Target, a helix-turn-helix transcriptional regulator from Streptomyces: MDGDDRRRRFGGYLAGLRQGTGLSQRQLAARLCTVSGTHSVTRNEVSRWERGERVPESWLPFLARALGVGPADMEQAAAYARGDQRSRPSSTRRRPGGSPDYREPATGRAL

Starting binder, a minibinder of 94 residues: MDEKKLKELKDIMKALKKLAKGSDDDDKMKLNMIVAYLKMYIEEALKSDGDKDEAKVYKKYLKKAIKEFFKDPNVFEDDEEYKKVFKKLLKALD

A model of the two together, with the target as the first chain:
């Protein structure tokens, strides 16, 4: 998985959280400005993050607050997007019942 | 968090807000974000059911934002007041 794919996955995670709260991109941008005490976030910037154009590094604690997730969970999701860590144990593809690779039933190897 | 530490952090937050008011737009934005991180740290640390891991995330962002501020050569040239307040904050976070 390359960096563009990881950033797009993180952008989708943000968009899913936002949609789950019922906020528009404009409303999220306004809430981020309120929580941070700045006027620096526009709807366009939120859209760019959700499309995976970059990880919004300094905004992550504010995103967690605005979207109702723990800041540690947000940080873990961002770490996967950067390729820094495999520190996201419960949300990774590798554990969900082994669904991605299932070779045993049909391939008929000795096993 | 004890009452002495809480008062110290609140006094530092007040000092940061004063610095932000007197700063250009770029520094004001950075200082306001630092104030917001500090507020979230204090709030989490004061909760009776507060999560220490979440407070550690806010502390991490505080330290990173201060470090980024010190990297700006314009800040160092003009600003013993910023250095004093940030050193006090860093010490209080340890």

The binder met the target with its second and third helices. On helix 2, M29 and N32 lay against the target loop running from G37 to S40, while M33, A36, Y37 and M40 gathered around target F62, and E43 formed a salt bridge with target R65. On helix 3, E54, V57 and Y58 surrounded target P71, and K60 and Y61 reached target E75. Binder Y37, Y58 and Y61 also rested against target P61.

All structures and outcomes here were computed rather than measured, with each effect on binding assessed from a predicted complex. Every design was made from the best one so far, called the template, and mutations always refer to the binder.

Design 1 combined E43P and Y61H, and it underperformed the starting binder by a wide margin in silico. Proline at 43 gave up the salt bridge to target R65, and it is generally a poor fit within a helix. Histidine at 61 kept the contact with target P61 and a hydrogen bond to target E75, whose packing partner became binder V57. Either mutation could have caused the decline.

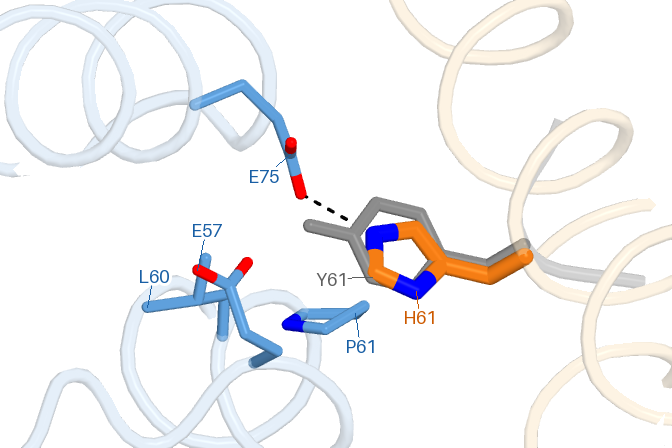
Y61H beside target E57, L60, P61 and E75, with the old side chain in gray, the new one in orange and target residues in blue. These views use one predicted model apiece and draw its polar contacts as dashes; the text counts only contacts that most of the models share.

Design 2, carrying K60Q and Y61F, was strongly disfavored by the calculation. In the template, both positions made polar contacts with target E75. Glutamine lacks the charge for a salt bridge, and phenylalanine lacks tyrosine's hydroxyl, so the pair may have left that glutamate without a partner. The predicted complex was too uncertain to confirm this.

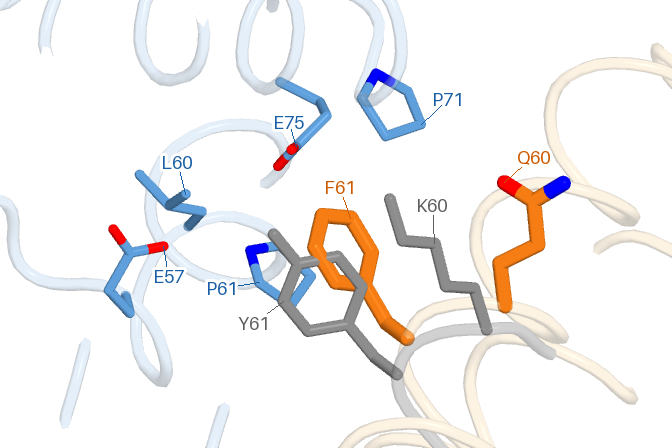
K60Q and Y61F with target E57, L60, P61, P71 and E75.

Design 3 introduced Y37H and K60E and fell far below the template in silico. Histidine at 37 still touched target F62 but lost target P61 and the hydrogen bond to the backbone of target S58. K60E replaced the partner of target E75 with a like charge, ending that salt bridge. Binder N32 also lost its hydrogen bond to target G37, so there were several plausible causes.

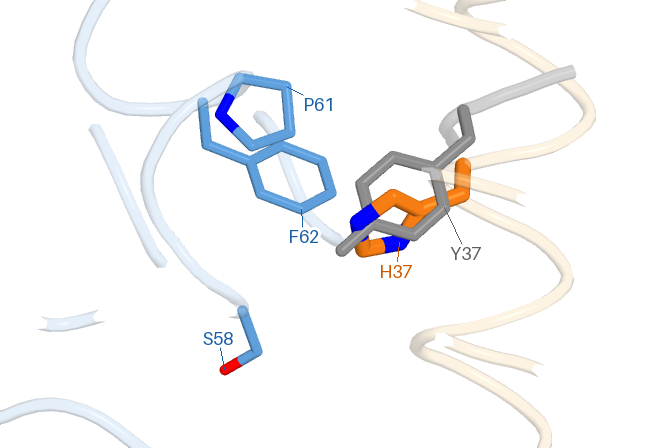
Y37H with target S58, P61 and F62.

Design 4 made the single mutation E54Q, which the calculation heavily disfavored. Glutamine keeps the length of glutamate while dropping its charge, and it lay against target P71 just as before. Binder Y61 even gained a contact with target L60. The contacts did not explain so large a drop.

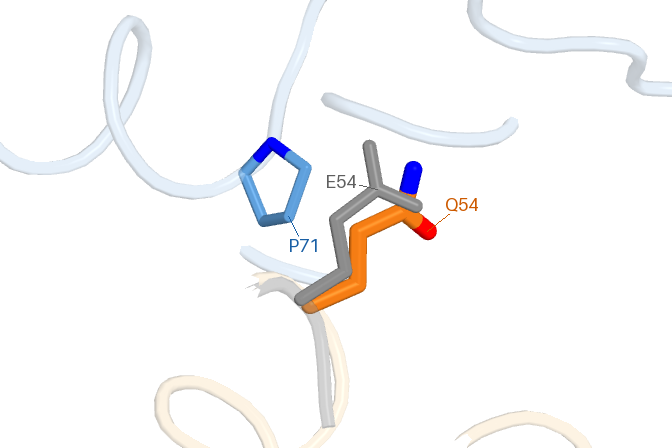
E54Q beside target P71, with the old binder laid onto the new pose.

Design 5 paired Y37L with E68A and outperformed the template in silico. Leucine gave up the hydrogen bond to target S58 but stayed against target P61 and F62, a nonpolar patch suited to an aliphatic side chain. Elsewhere, binder M33 reached target T38, and binder E54 gained a contact with target G70 and a hydrogen bond to the backbone of target A72. Position 68 had no stable target contact before or after, making Y37L the likelier contributor, although neither mutation was tested alone. Both were carried forward in the new template.

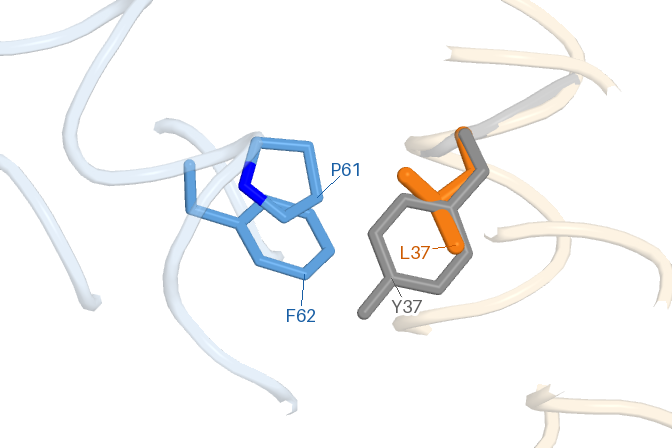
Y37L with target P61 and F62, the old binder superimposed on the new pose.

Design 6, E80K, performed about the same as the template in silico. This position on helix 4 made no lasting contact with the target with either charge, which probably explains the indifference. Binder K64 came near the like-charged target R82 at no evident cost. The mutation was not kept.

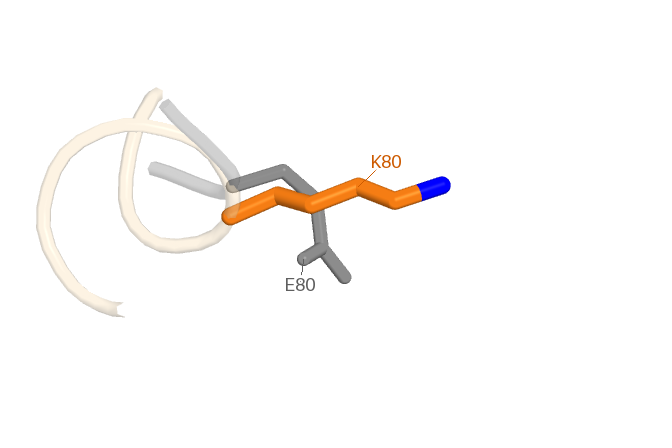
E80K, with no target residue close enough to be drawn.

Design 7 brought together Y58F and Y61R, and it underperformed badly in silico. Binder Y58 had spanned target P61 and P71, while binder Y61 covered target L60 and P61. The mutations removed a hydroxyl from one ring and replaced the other with a flexible, charged chain. That may have disrupted the packing, but the binder could not be placed reliably and the two effects could not be separated.

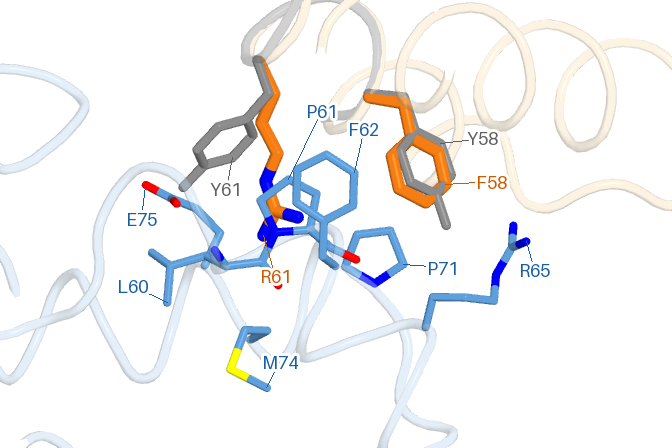
Y58F and Y61R laid onto the earlier pose, among target residues including L60, P61, P71 and E75.

Design 8 carried E43V alone and was strongly disfavored by the calculation. Valine, short and uncharged, lost the salt bridge to target R65 and found no substitute. On the neighboring helix, binder E54 also lost its contacts with target G70 and A72. The salt bridge may therefore have helped seat both helices, though valine's weak preference for helices could also have mattered.

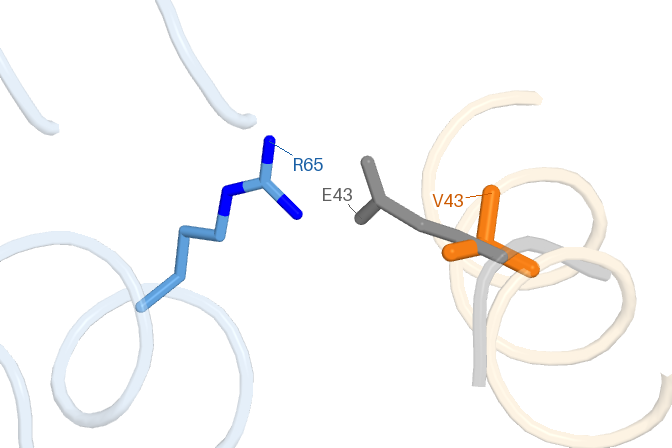
E43V beside target R65.

Design 9, with E54L, greatly underperformed in silico. The glutamate had touched target G70 and P71 while hydrogen bonding to the backbone of target A72. A leucine side chain cannot make that bond, which suggests a need for a polar group here, although no dependable model of the new complex emerged.

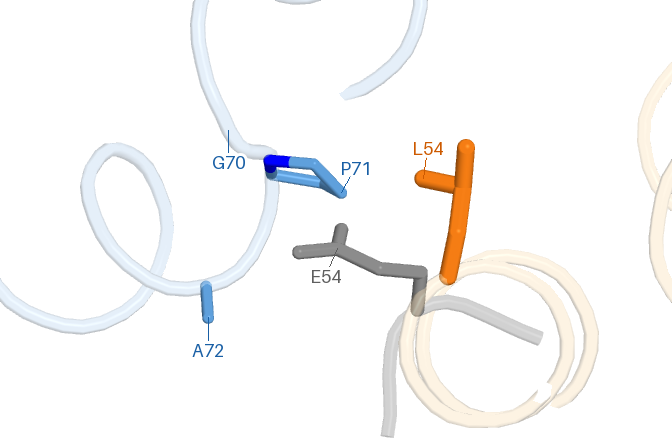
E54L with target G70, P71 and A72.

Design 10 combined M29A and E43L, and the calculation disfavored it. Alanine at 29 only grazed target T38 and S40, where methionine had packed against T38. Leucine at 43 lost the salt bridge to target R65, as proline and valine had. The decline was smaller than with E43V alone, so the missing bridge was probably not all that set the size of these losses.

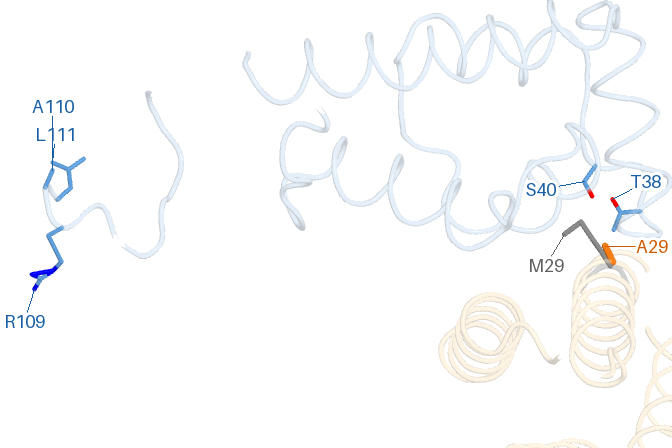
M29A with target T38, S40, R109, A110 and L111.

Design 11 made the mutation Y61E and came out far behind the template in the calculation, with no trustworthy binding position. It removed the ring that had covered target L60 and P61 and introduced a negative charge in the vicinity of target E57 and E75. Lost packing and repulsion were both plausible causes. Unlike the earlier paired mutations, this one showed that position 61 was sensitive by itself.

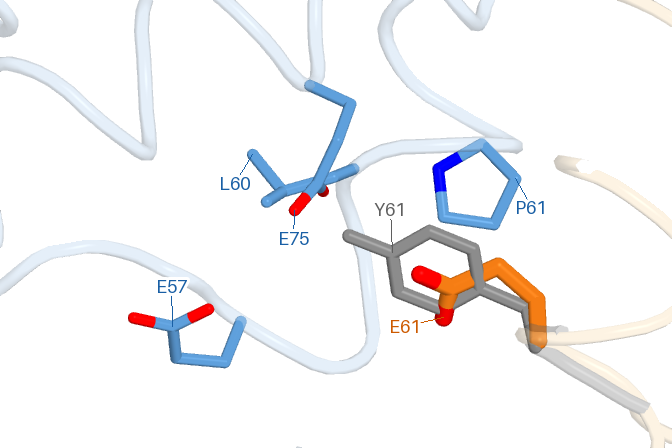
Y61E laid onto the earlier pose, with target E57, L60, P61 and E75.

Design 12, M29Q, was favored by the calculation. Glutamine preserved the contact with target T38, packed against target H39, and formed hydrogen bonds to that histidine and to the backbone of target H39 and S40. Binder D25 also gained a hydrogen bond to target H39, and binder V57 reached target E75. Glutamine has roughly methionine's reach, and its amide apparently suited the loop's available polar groups better. This design became the template.

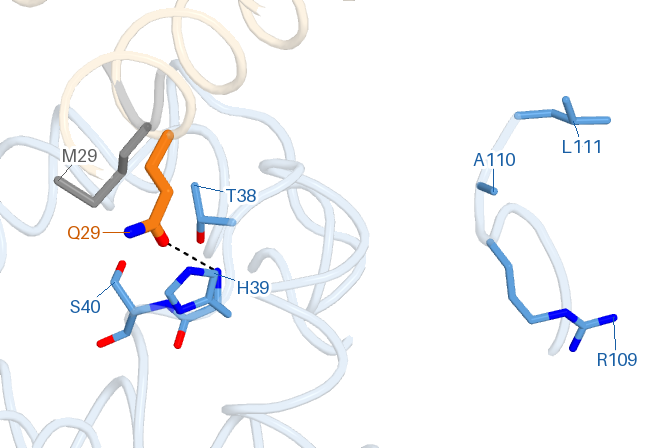
M29Q with target T38, H39, S40 and residues R109 to L111.

Design 13 introduced L37M and underperformed in silico. Methionine touched target P61 and F62 as leucine had, and binder M40 gained a contact with target P61, so no lost contact accounted for the result. Perhaps the branched, less flexible leucine fitted this patch more snugly.

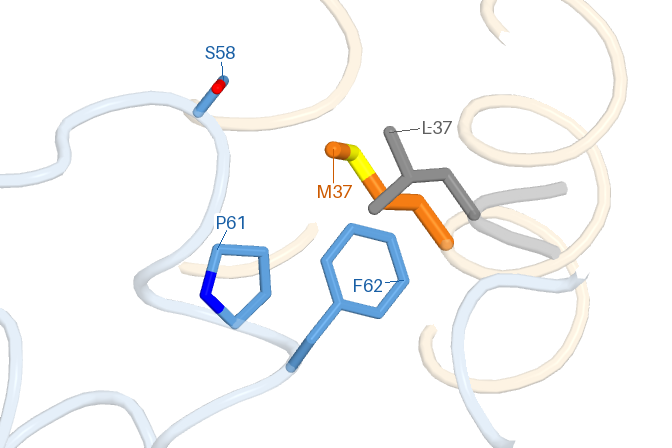
L37M with target S58, P61 and F62.

Design 14, V57T, was neither favored nor disfavored by the calculation. Threonine, similar in shape to valine, stayed against target P71 and A72 but lost target E75. Meanwhile, binder K60 no longer sat close to the like-charged target R82. These changes may have been minor or may have offset each other, and the template retained valine.

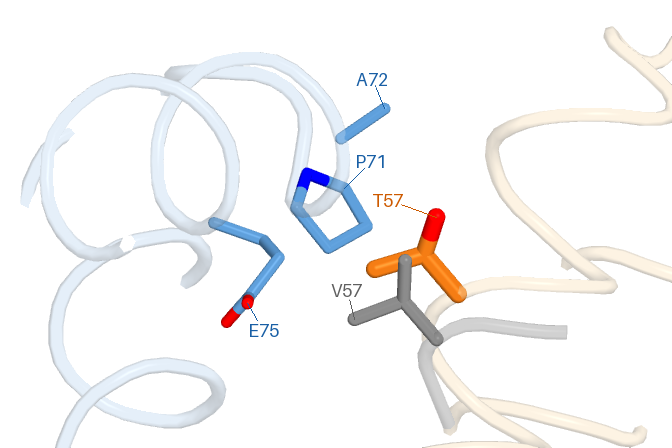
V57T with target P71, A72 and E75.

Design 15 joined N32K with K64V, and the calculation disfavored it sharply. Asparagine at 32 had hydrogen bonded to the backbone of target G37, whereas the longer lysine merely brushed target S36, G37 and T38. Valine at 64 gave up a salt bridge that lysine made with target E57 in this template. Each mutation removed a polar contact, so neither could be blamed alone.

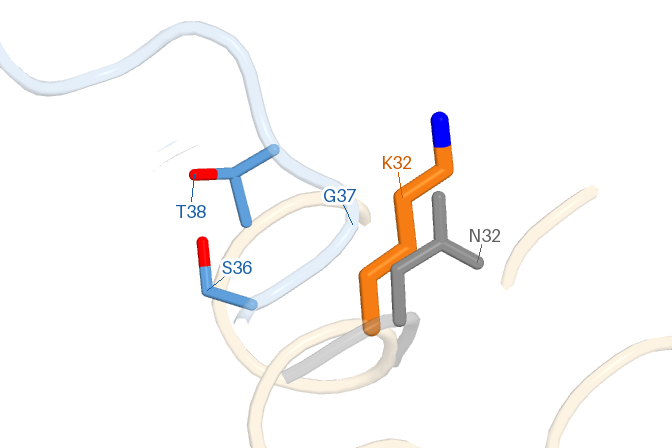
N32K with target S36, G37 and T38.

Design 16, carrying Y58E, underperformed by a large margin in silico. Tyrosine had bridged target P61 and P71, but glutamate held neither, and binder V57 lost its contact with target E75. Aromatic rings generally pack well against proline, and a charged carboxylate was probably a poor replacement between two such nonpolar surfaces.

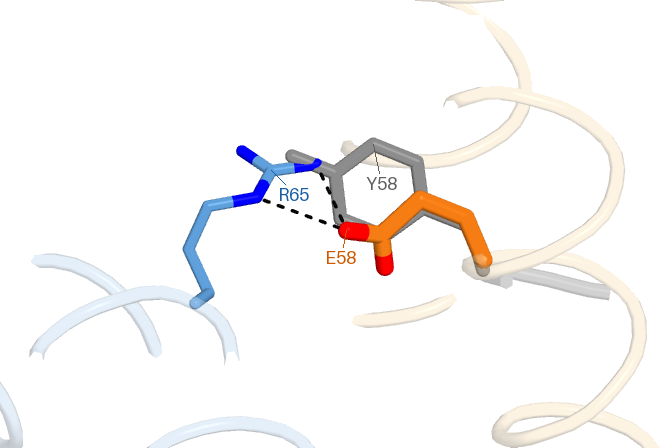
Y58E near target R65, with the old binder laid onto the new pose.

Design 17 made the mutation M33P and roughly matched the template in silico. Proline kept the contacts with target T38 and F62 but lost target W59, suggesting that this contact was dispensable in the model. Such tolerance deserves caution, since proline often destabilizes real helices. Methionine stayed in the template.

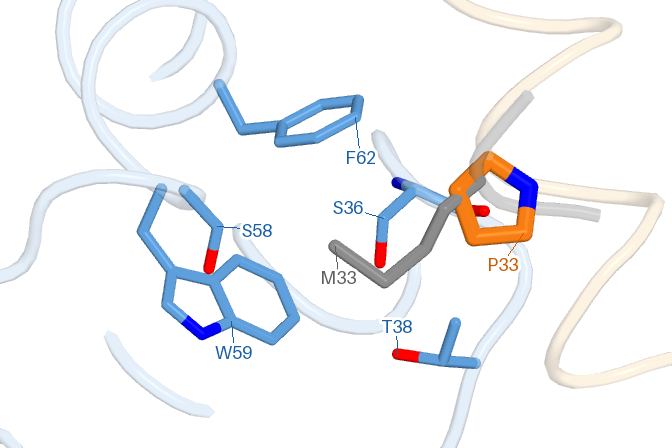
M33P with target S36, T38, S58, W59 and F62.

Design 18 combined A36I and E54D, leaving the calculated outcome essentially unchanged. Isoleucine touched target S36 and F62 as alanine had, and aspartate preserved the glutamate's contacts with target G70, P71 and A72. Binder Y58 gained a hydrogen bond to target R65, while binder Q29 and N32 lost theirs to target H39 and G37, respectively. Gains and losses may have balanced, and neither mutation was kept.

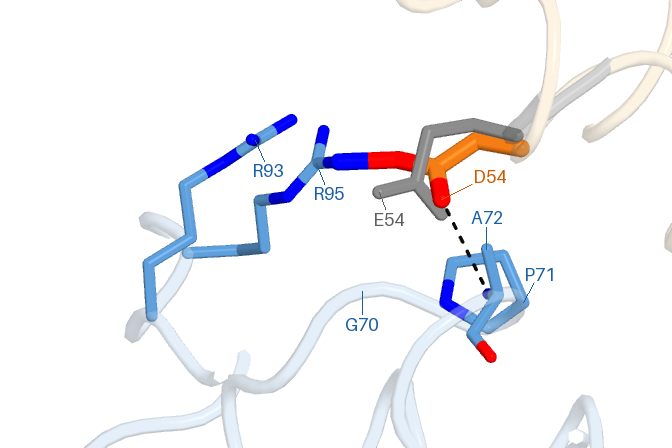
E54D with target G70, P71, A72, R93 and R95, the old binder superimposed on the new pose.

Design 19, E54N, outperformed the template in silico and replaced it. Asparagine kept the contact with target P71 and the hydrogen bond to the backbone of target A72, while losing target G70, so the contacts alone did not explain the gain. A negative charge was evidently unnecessary, yet neutral glutamine had fared poorly in an earlier template. The shorter amide may have positioned its hydrogen bond more comfortably.

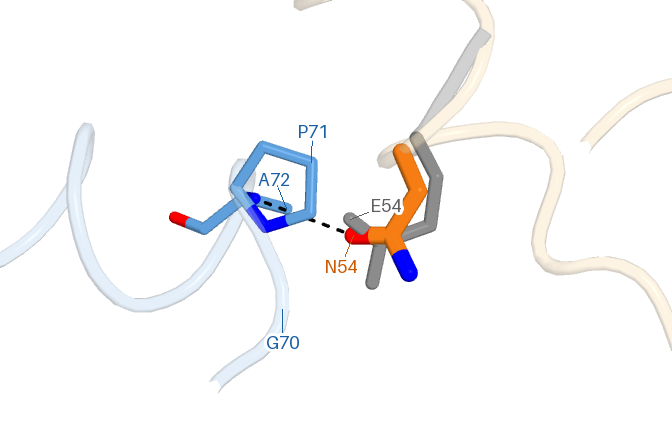
E54N with target G70, P71 and A72.

Design 19 was the best overall. It carried M29Q, Y37L, E54N and E68A, far outperformed the starting binder in silico, and had a confidently predicted interface.

Its sequence: MDEKKLKELKDIMKALKKLAKGSDDDDKQKLNMIVALLKMYIEEALKSDGDKDNAKVYKKYLKKAIKAFFKDPNVFEDDEEYKKVFKKLLKALD

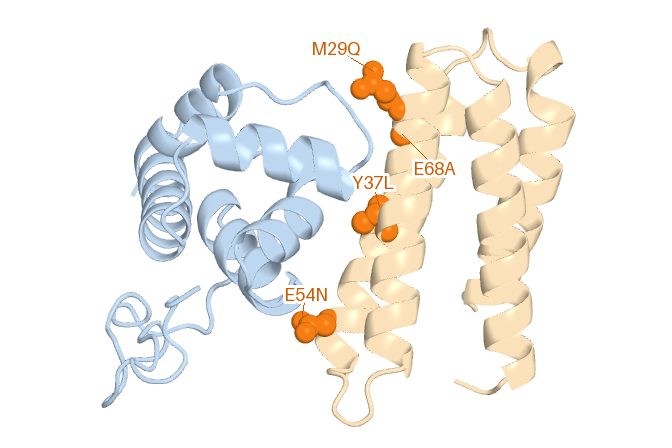
The whole final complex, with the target in pale blue, the binder in pale orange and the side chains that differ from the start as orange spheres.

Against this target, the predictions favored a nonpolar center covering target P61, F62 and P71. Leucine was the preferred residue among those tried at binder position 37, with binder M33, A36 and M40 completing the packing around target F62. Tyrosines at binder positions 58 and 61 covered the prolines, and every design that changed either was strongly disfavored. Binder positions 33 and 57 were more forgiving, as was position 36 in a paired mutation.

Around that center, the predictions favored well-matched polar side chains on the binder: glutamine at 29 and asparagine at 32 for the target loop from G37 to S40, glutamate at 43 for target R65, and asparagine at 54 for the backbone of target A72. Lysine at 60, opposite target E75, also appeared worth keeping, though it was never changed alone. The binder changes to avoid, by these calculations, were an acid in place of either tyrosine, a nonpolar residue at 43, and leucine or glutamine at 54.